The target, a toxin protein whose sequence may be one domain of a longer chain: MIKFEFDENKSRSNLEKHGIDFHTAQGLWNDSDLIEIPANTSDEPRYLVVGLLNGKHWSGVITYRGTNIRIISVRRSRKAEVSLYESA
The starting binder, a nanobody: QVQLVESGGGSVQAGGSLRLSCAASGSTFSDLVIGWFRQAPGKEREGVAALRVSSGVGYYANSVKGRFTVSLDNAKNTVYLQMNSLKPEDTALYYCAASSNPIIAFKRPRSYNYWGQGTQVTVSA

The predicted pose of the binder on its target:
Amino acid sequence: MIKFEFDENKSRSNLEKHGIDFHTAQGLWNDSDLIEIPANTSDEPRYLVVGLLNGKHWSGVITYRGTNIRIISVRRSRKAEVSLYESA
Amino acid sequence: QVQLVESGGGSVQAGGSLRLSCAASGSTFSDLVIGWFRQAPGKEREGVAALRVSSGVGYYANSVKGRFTVSLDNAKNTVYLQMNSLKPEDTALYYCAASSNPIIAFKRPRSYNYWGQGTQVTVSA
């Protein structure tokens, strides 16, 4: 069972800015075609996940905290990210 | 090169449990993504569960959520698939697969470069 964590204030601002909060964004992990792309970091590893939710592609920045997934931000996927999702 | 050895398959009645094991060698274990796939006769190979070893977080097909669990033992370089509440439709040849590719679609066979020989799971009514 995947457990999520996030800052509630960041979730609300993400809804205002990008049209999705982090509660709704958890549905991305129901996408069987979800991809994960590591980010270049020197410290805590971050990943970009790309998936389909409610007929739209979303890209989420996450990190792992033990066995929890911390959601940092979520936005509509860019064309290149959708292409990666479809070709992976 | 990564080598994968599955074990733990067998026959069980519906409602029963099995634990599959996948022992990995030939690469740094913490760099791998390990996936479990299955193929029933006349069907395409499908992703069942997966995890990135460094995170330990499991990803699951909707058909097995709540019944199957992936876990790992870093000391033994081994990933397990615990299969509970087994159903006849879970009958299939089960494969362990591995990828060292940083970009991964956890449940897509195409993302995985190394494959085990498979272990049969048969669930009778």

Residue numbers count straight along each chain as shown, so the nanobody's do not follow an antibody numbering scheme. The site on the target combined three kinds of surface. Strands supplied Ile35, Glu36, Ile37, Pro38, Tyr47, Tyr64 and Ile69, a largely greasy and aromatic face with one acid, Glu36, in it. Helices supplied Trp29, Asn30 and the stretch from Leu84 to Ser87. Loops added Ile2, Ser32, Asp33, Leu34, Gly66, Thr67 and the chain's last residue, Ala88.

The starting nanobody met this site with two of its loops, CDR2 and CDR3, and with Lys65 of the framework, which hydrogen-bonded to the target's Asn30. In CDR2, Arg52 formed a salt bridge with Glu36, while Ser55, Val57 and Tyr59 lay near Tyr64. In CDR3, residues 102 to 110 ran along the strand edge from Pro38 towards Ala88, with Arg108 in a salt bridge with Asp33.

No laboratory affinity measurement supports anything below: the structures and the binding outcomes alike were computed.

Trial 1 made two replacements together in CDR3, I104L and R108W. The double variant scored far below the starting design in the prediction, so the starting design remained the working design. Before the change, the binder's Ile104 shared a backbone-to-backbone hydrogen bond with the target's Glu36. Arg108 did more: it formed a salt bridge with Asp33, touched Ala88, and hydrogen-bonded through its side chain to the backbone of Tyr85 and Ala88. Afterwards neither new residue could be placed with confidence. Tryptophan carries no charge to pair with Asp33, which probably hurt, but the trial cannot divide the blame between the two replacements.

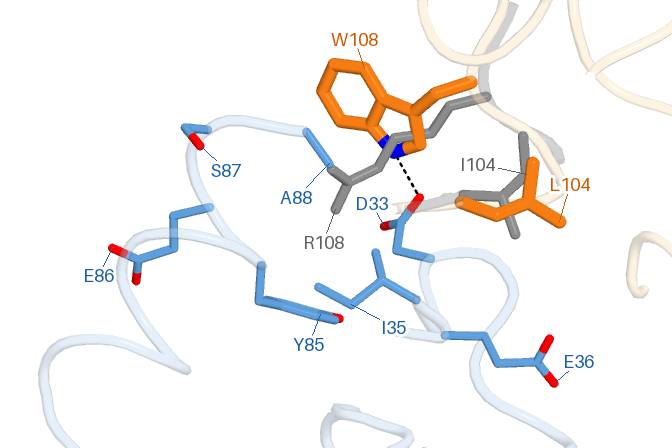
Close-up of I104L and R108W, with the old side chains in gray, the new ones in orange and the target's residues, including Asp33, Glu36, Tyr85 and Ala88, in blue. Dashes in these pictures mark polar contacts in a single prediction; only those that persist from model to model count as bonds in the text.

Trial 2 was R110K, near the end of CDR3. By the model it was about as likely to bind as the working design, which stayed unchanged. Arg110 had hydrogen-bonded through its side chain to the backbone of the target's Ala88 and rested against that residue. Lys110 kept the positive charge but made only slight contact with Ser87. The lost contacts would suggest a penalty, yet none was predicted; perhaps keeping the charge was enough here.

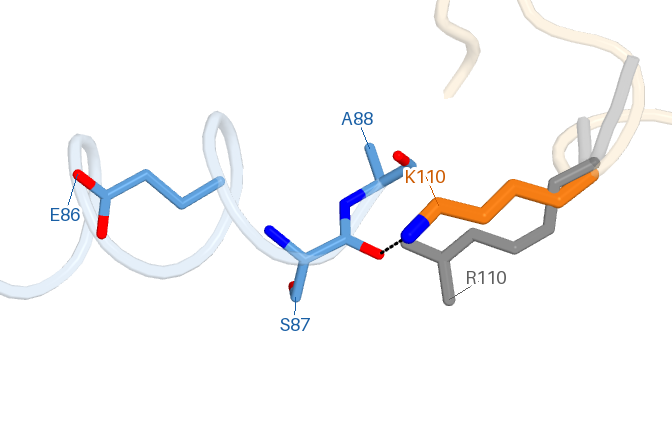
Close-up of R110K beside the target's Glu86, Ser87 and Ala88.

Trial 3 was A105S, in the middle of CDR3. It came out level with the working design in the prediction and was not carried forward. Ala105 had only brushed the target's Asp33, Leu34 and Ile35. The serine's hydroxyl group gained hydrogen bonds to the backbone of Asp33 and Leu34. Those extra bonds brought no predicted benefit, and the contacts do not show why.

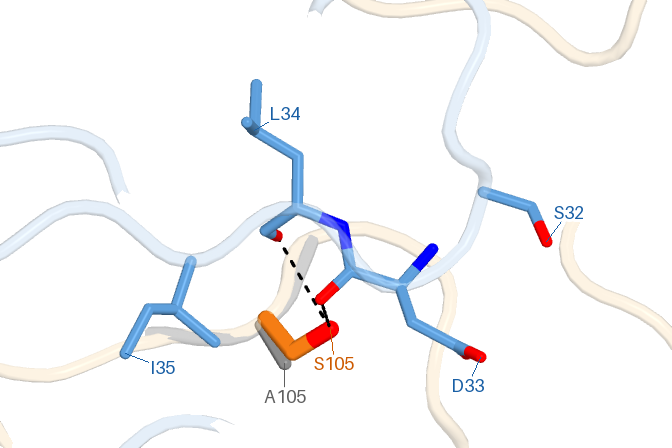
Close-up of A105S beside the target's Ser32, Asp33, Leu34 and Ile35.

Trial 4 was K107L, two positions further along CDR3. It came out far ahead in the prediction and became the working design. The contact list barely explains so large a change: Lys107 had rested against the target's Ser32, and Leu107 did the same. What did change was the character of the side chain, from charged to greasy. Lysine had no acidic partner listed here, so one possible reason is that leucine could sit against the surface without a charge left unpaired.

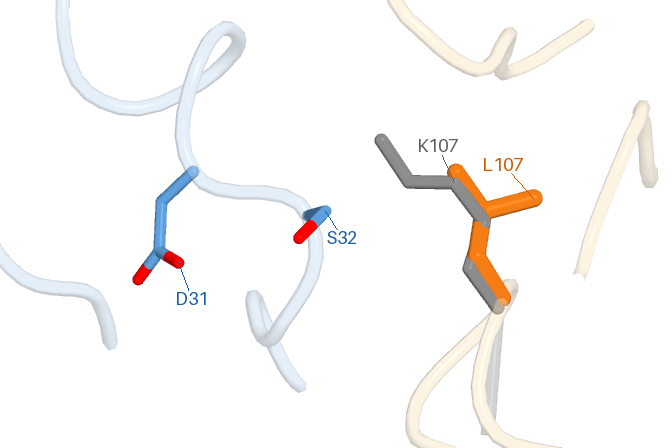
Close-up of K107L beside the target's Asp31 and Ser32.

Trial 5 paired Y59N in CDR2 with P102G at the start of the CDR3 contact stretch. The pair was predicted to strengthen binding, by a plain margin, and both replacements were carried forward. On paper the contacts grew poorer. Tyr59 had hydrogen-bonded to the target's Trp29 and Tyr64 and lain against Trp29, whereas Asn59 just grazed Trp29. Pro102 had rested on Pro38, whereas Gly102 made only faint contact with Glu36 and Pro38. Elsewhere, Arg110 lost its hydrogen bond to the backbone of Ala88. The listed contacts therefore do not account for the gain, and because the two replacements came together, neither can be credited alone.

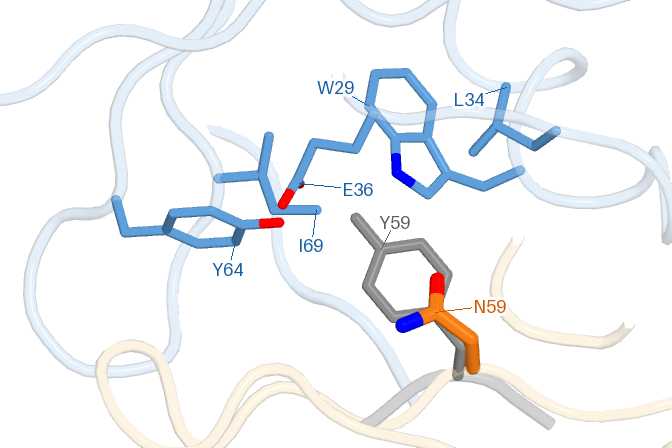
Close-up of Y59N beside the target's Trp29, Leu34, Glu36, Tyr64 and Ile69.

Trial 6 was S55G, in CDR2. The variant scored far below the working design in the prediction and was dropped. Ser55 had rested against the target's Tyr64; Gly55 held no lasting contact with the target at all. The hydrogen bond from the binder's Lys65 to Asn30 disappeared as well. Glycine has no side chain to offer the tyrosine, which probably contributed, small though serine's own side chain is.

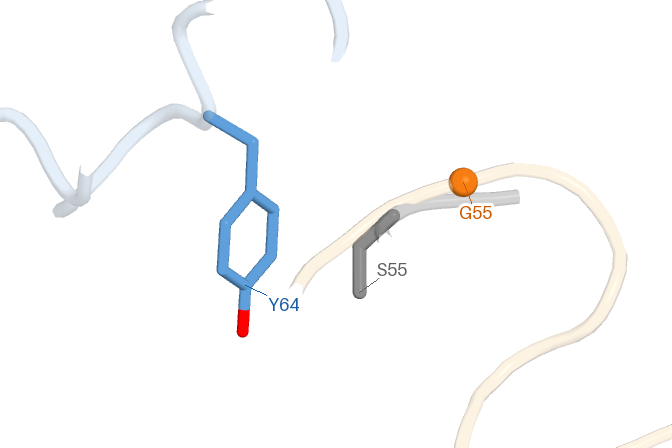
Close-up of S55G beside the target's Tyr64.

Trial 7 was R52K, also in CDR2. By the model it was plainly more likely to bind, and Lys52 joined the working design. Arg52 had formed a salt bridge with the target's Glu36 and lain along Tyr47. Lys52 kept both interactions and also reached Tyr64. Both side chains are long and positively charged, so the pairing with the acid survived the swap, and the added contact with Tyr64 may explain the gain.

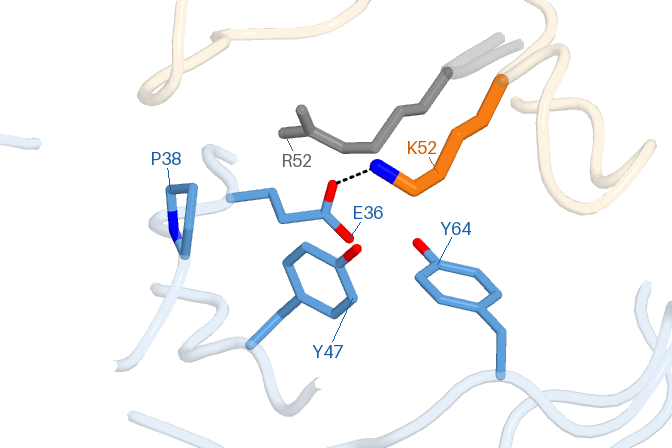
Close-up of R52K beside the target's Glu36, Pro38, Tyr47 and Tyr64.

Trial 8 turned to the CDR3 aromatic with F106L. It came out far behind in the prediction, and Phe106 was kept. In the working design, Phe106 shared a backbone-to-backbone hydrogen bond with the target's Leu34 while its side chain lay against Glu36. Leu106 preserved the backbone bond but lost the contact with Glu36. Leucine is smaller and has no aromatic ring, so it probably covered less of the surface there.

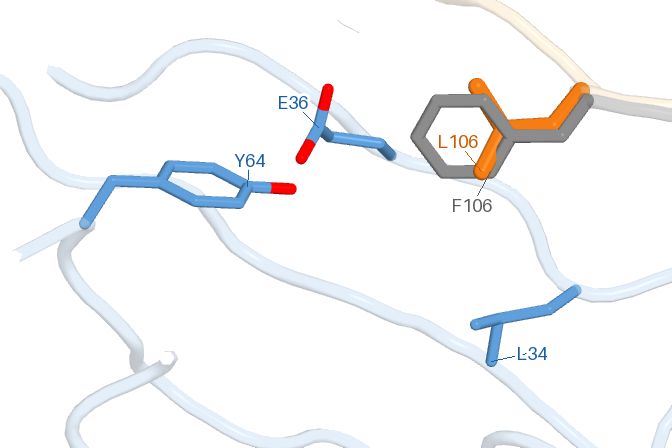
Close-up of F106L beside the target's Leu34, Glu36 and Tyr64.

Trial 9 was F106K, at the same position. It too scored far below the working design in the prediction and was set aside. Lysine might have looked attractive beside an acid such as Glu36, but the model could not settle Lys106 in any reliable position, and neither of phenylalanine's interactions could be counted on. A likely reason is that a charge did not make up for the lost aromatic ring, particularly as Lys52 already paired with Glu36.

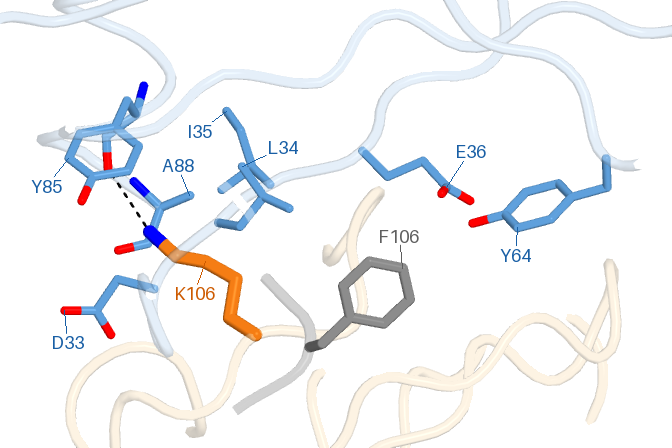
Close-up of F106K beside target residues including Asp33, Leu34, Glu36 and Tyr64.

Trial 10 was I103T, near the start of the CDR3 contact stretch. The prediction put it level with the working design, which kept Ile103. That isoleucine had nestled against the target's Ile37 and Leu84, a greasy match. Thr103, smaller and more polar, merely skimmed Glu36, Ile37 and Pro38, and Lys65 lost a hydrogen bond to the backbone of Trp29. Despite these losses no real change was predicted, which suggests that the greasy contact at 103 mattered less than it appeared to.

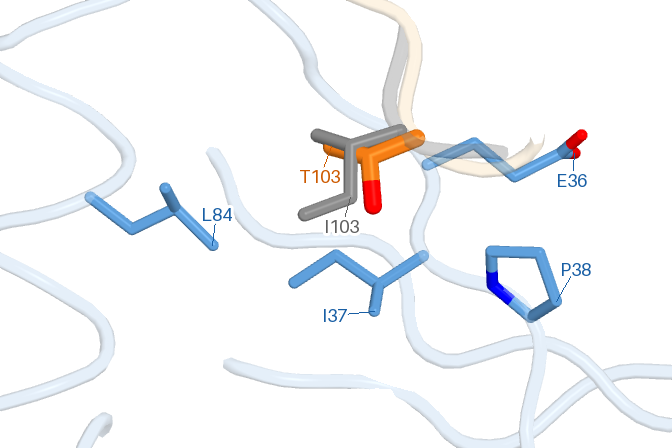
Close-up of I103T beside the target's Glu36, Ile37, Pro38 and Leu84.

Trial 11 returned to position 110 with R110W. The replacement was predicted to weaken binding by a large margin, and Arg110 stayed. In the working design, Arg110 hydrogen-bonded through its side chain to the backbone of the target's Ser87. Trp110 gave that up and lay against Ala88 instead. Two other contacts vanished: the hydrogen bond from the binder's Asn62 to the backbone of Asn30, and the contact between Ala105 and Ile35. Tryptophan is bulky and uncharged, unlike the lysine tolerated here earlier, and either property could have been the problem.

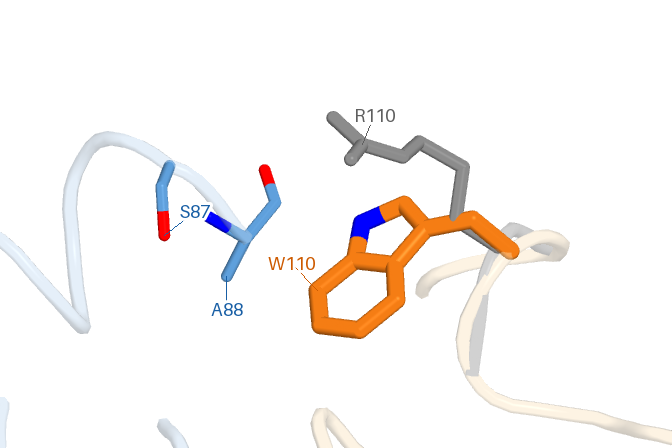
Close-up of R110W beside the target's Ser87 and Ala88.

Trial 12 was F106I. By the model it was far less likely to bind than the working design, and it was not kept. The pattern matched that of leucine: Ile106 retained the backbone-to-backbone hydrogen bond with the target's Leu34 and lost the contact with Glu36. Again, a smaller side chain without a ring was probably a poor substitute.

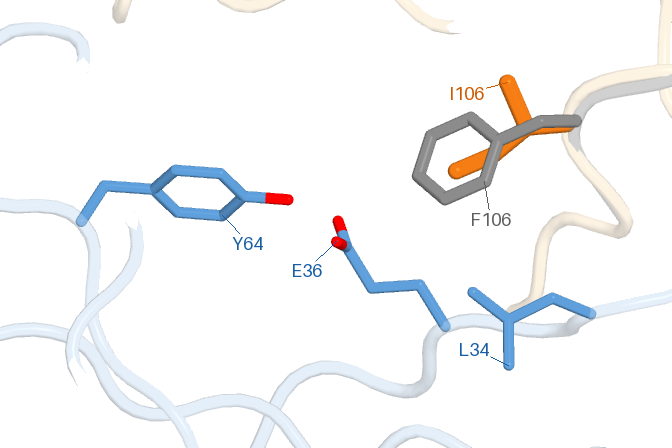
Close-up of F106I beside the target's Leu34, Glu36 and Tyr64.

Trial 13 was A105L. It scored far below the working design in the prediction, so Ala105 remained. Both alanine and leucine lay against the target's Ile35, but the surroundings shifted. Asn59 gained a hydrogen bond to the backbone of Asp31 and a contact with Ser32, and Lys65 gained a hydrogen bond to the backbone of Asn30. In exchange, Lys52 came away from Tyr47, and Val57 from Tyr64 and Thr67. The larger side chain may have pushed the binder out of its preferred fit.

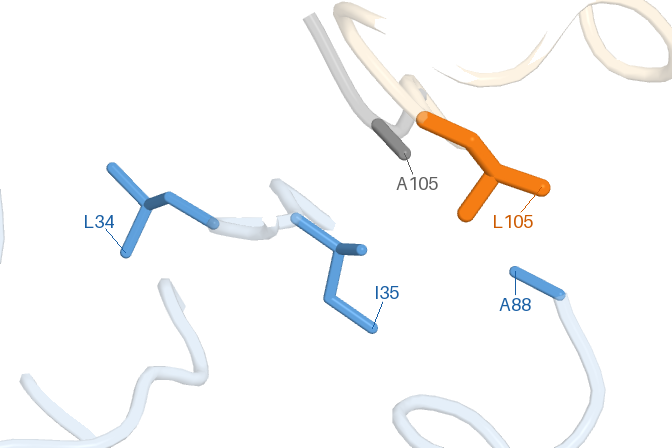
Close-up of A105L beside the target's Leu34, Ile35 and Ala88.

Trial 14 was V57D, in CDR2. It came out far behind in the prediction and went no further. Val57 had sat among the target's Ile2, Tyr64, Thr67 and Ile69. Asp57 still touched Tyr64 and Thr67 but lost both isoleucines, and Phe106 lost its backbone bond with Leu34. A negative charge is poorly suited to a greasy patch, which is the likeliest reason.

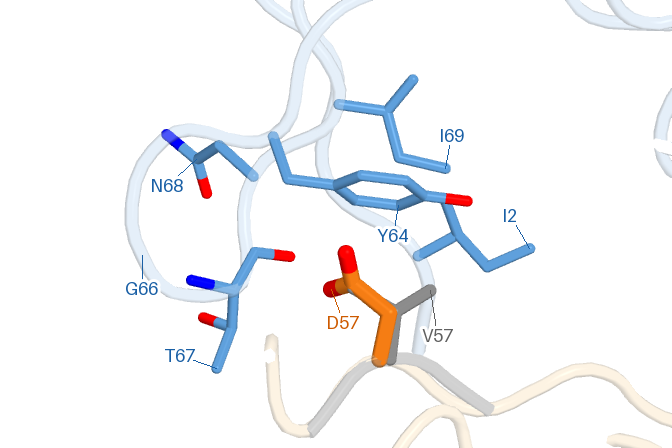
Close-up of V57D beside target residues including Ile2, Tyr64, Thr67 and Ile69.

Trial 15 was A105I. This replacement, too, was predicted to weaken binding by a wide margin, and alanine stayed. Ile105 actually touched more of the target, reaching Asp33 and Ala88 as well as Ile35. Ile103 gained contact with Ile35, and Arg110 with Ala88, including a hydrogen bond to its backbone. But Phe106 lost its backbone bond with Leu34, and Lys65 its hydrogen bond to the backbone of Trp29. As with leucine, the added bulk probably disturbed the neighboring fit.

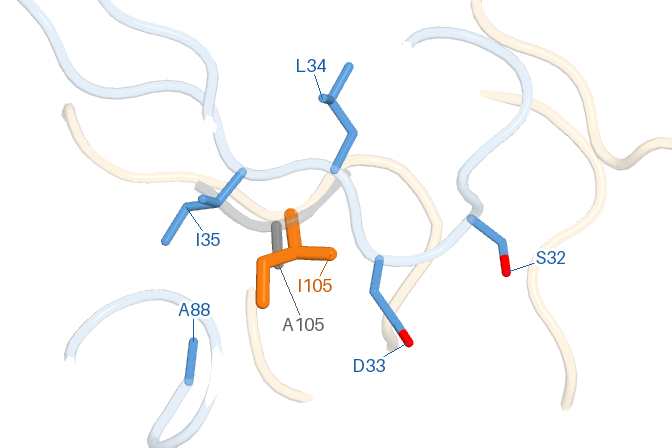
Close-up of A105I beside the target's Ser32, Asp33, Leu34, Ile35 and Ala88.

Trial 16 was F106W. The model rated it far less likely to bind than the working design, and Phe106 was retained. Trp106 kept the contact with the target's Glu36 but lost the backbone-to-backbone hydrogen bond with Leu34, the reverse of what leucine and isoleucine had done. An aromatic ring alone was evidently not enough in the prediction; tryptophan's greater size may have been the obstacle.

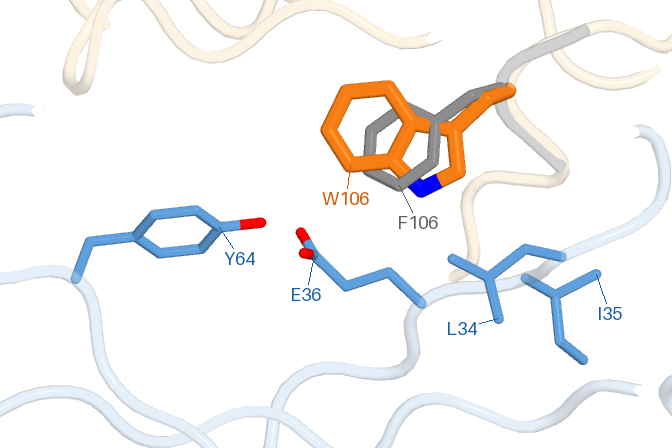
Close-up of F106W beside the target's Leu34, Ile35, Glu36 and Tyr64.

The best design overall was therefore the one that emerged from trial 7, carrying R52K, Y59N, P102G and K107L. It was predicted to bind far better than the starting nanobody: QVQLVESGGGSVQAGGSLRLSCAASGSTFSDLVIGWFRQAPGKEREGVAALKVSSGVGNYANSVKGRFTVSLDNAKNTVYLQMNSLKPEDTALYYCAASSNGIIAFLRPRSYNYWGQGTQVTVSA

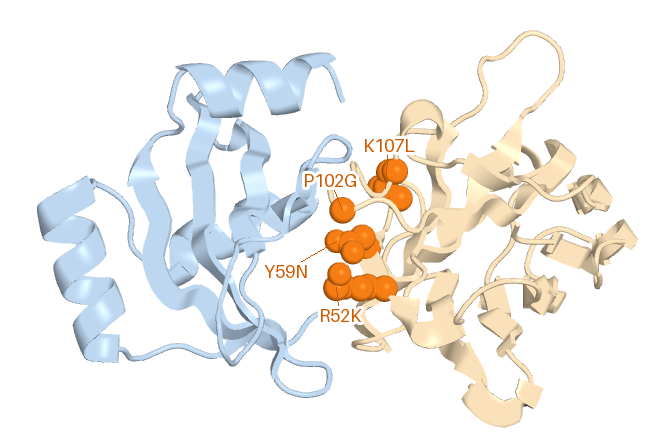
The whole complex, with the target in pale blue, the binder in pale orange and the side chains that differ from the start shown as orange spheres.

Taken together, the predictions favored a binder that matched each part of this site in character and size. Near the target's Glu36, position 52 wanted a long, positively charged side chain, with lysine ahead of arginine. Position 57 favored a small greasy residue such as valine among Ile2, Tyr64, Thr67 and Ile69, and an acid there was to be avoided. Position 55 favored serine over glycine beside Tyr64.

In CDR3, position 106 was the most exacting: only phenylalanine combined the contact with Glu36 and the backbone bond with Leu34, and leucine, isoleucine, lysine and tryptophan all fared far worse. Position 105 called for something small, alanine or serine, and not leucine or isoleucine. Position 107 favored leucine over lysine against Ser32. Position 110 accepted arginine or, in the starting design, lysine, but not tryptophan. Position 103 was forgiving, with threonine doing about as well as isoleucine.

Some lessons stay tentative. Arg108, with its salt bridge to Asp33, looks worth keeping, as does Ile104, but they were only replaced together. Asn59 and Gly102 likewise arrived as a pair, so their separate value is unknown. The broader caution is that more contacts did not reliably mean a better prediction: A105I gained several and fell far behind, while the pair at 59 and 102 lost several and came out ahead.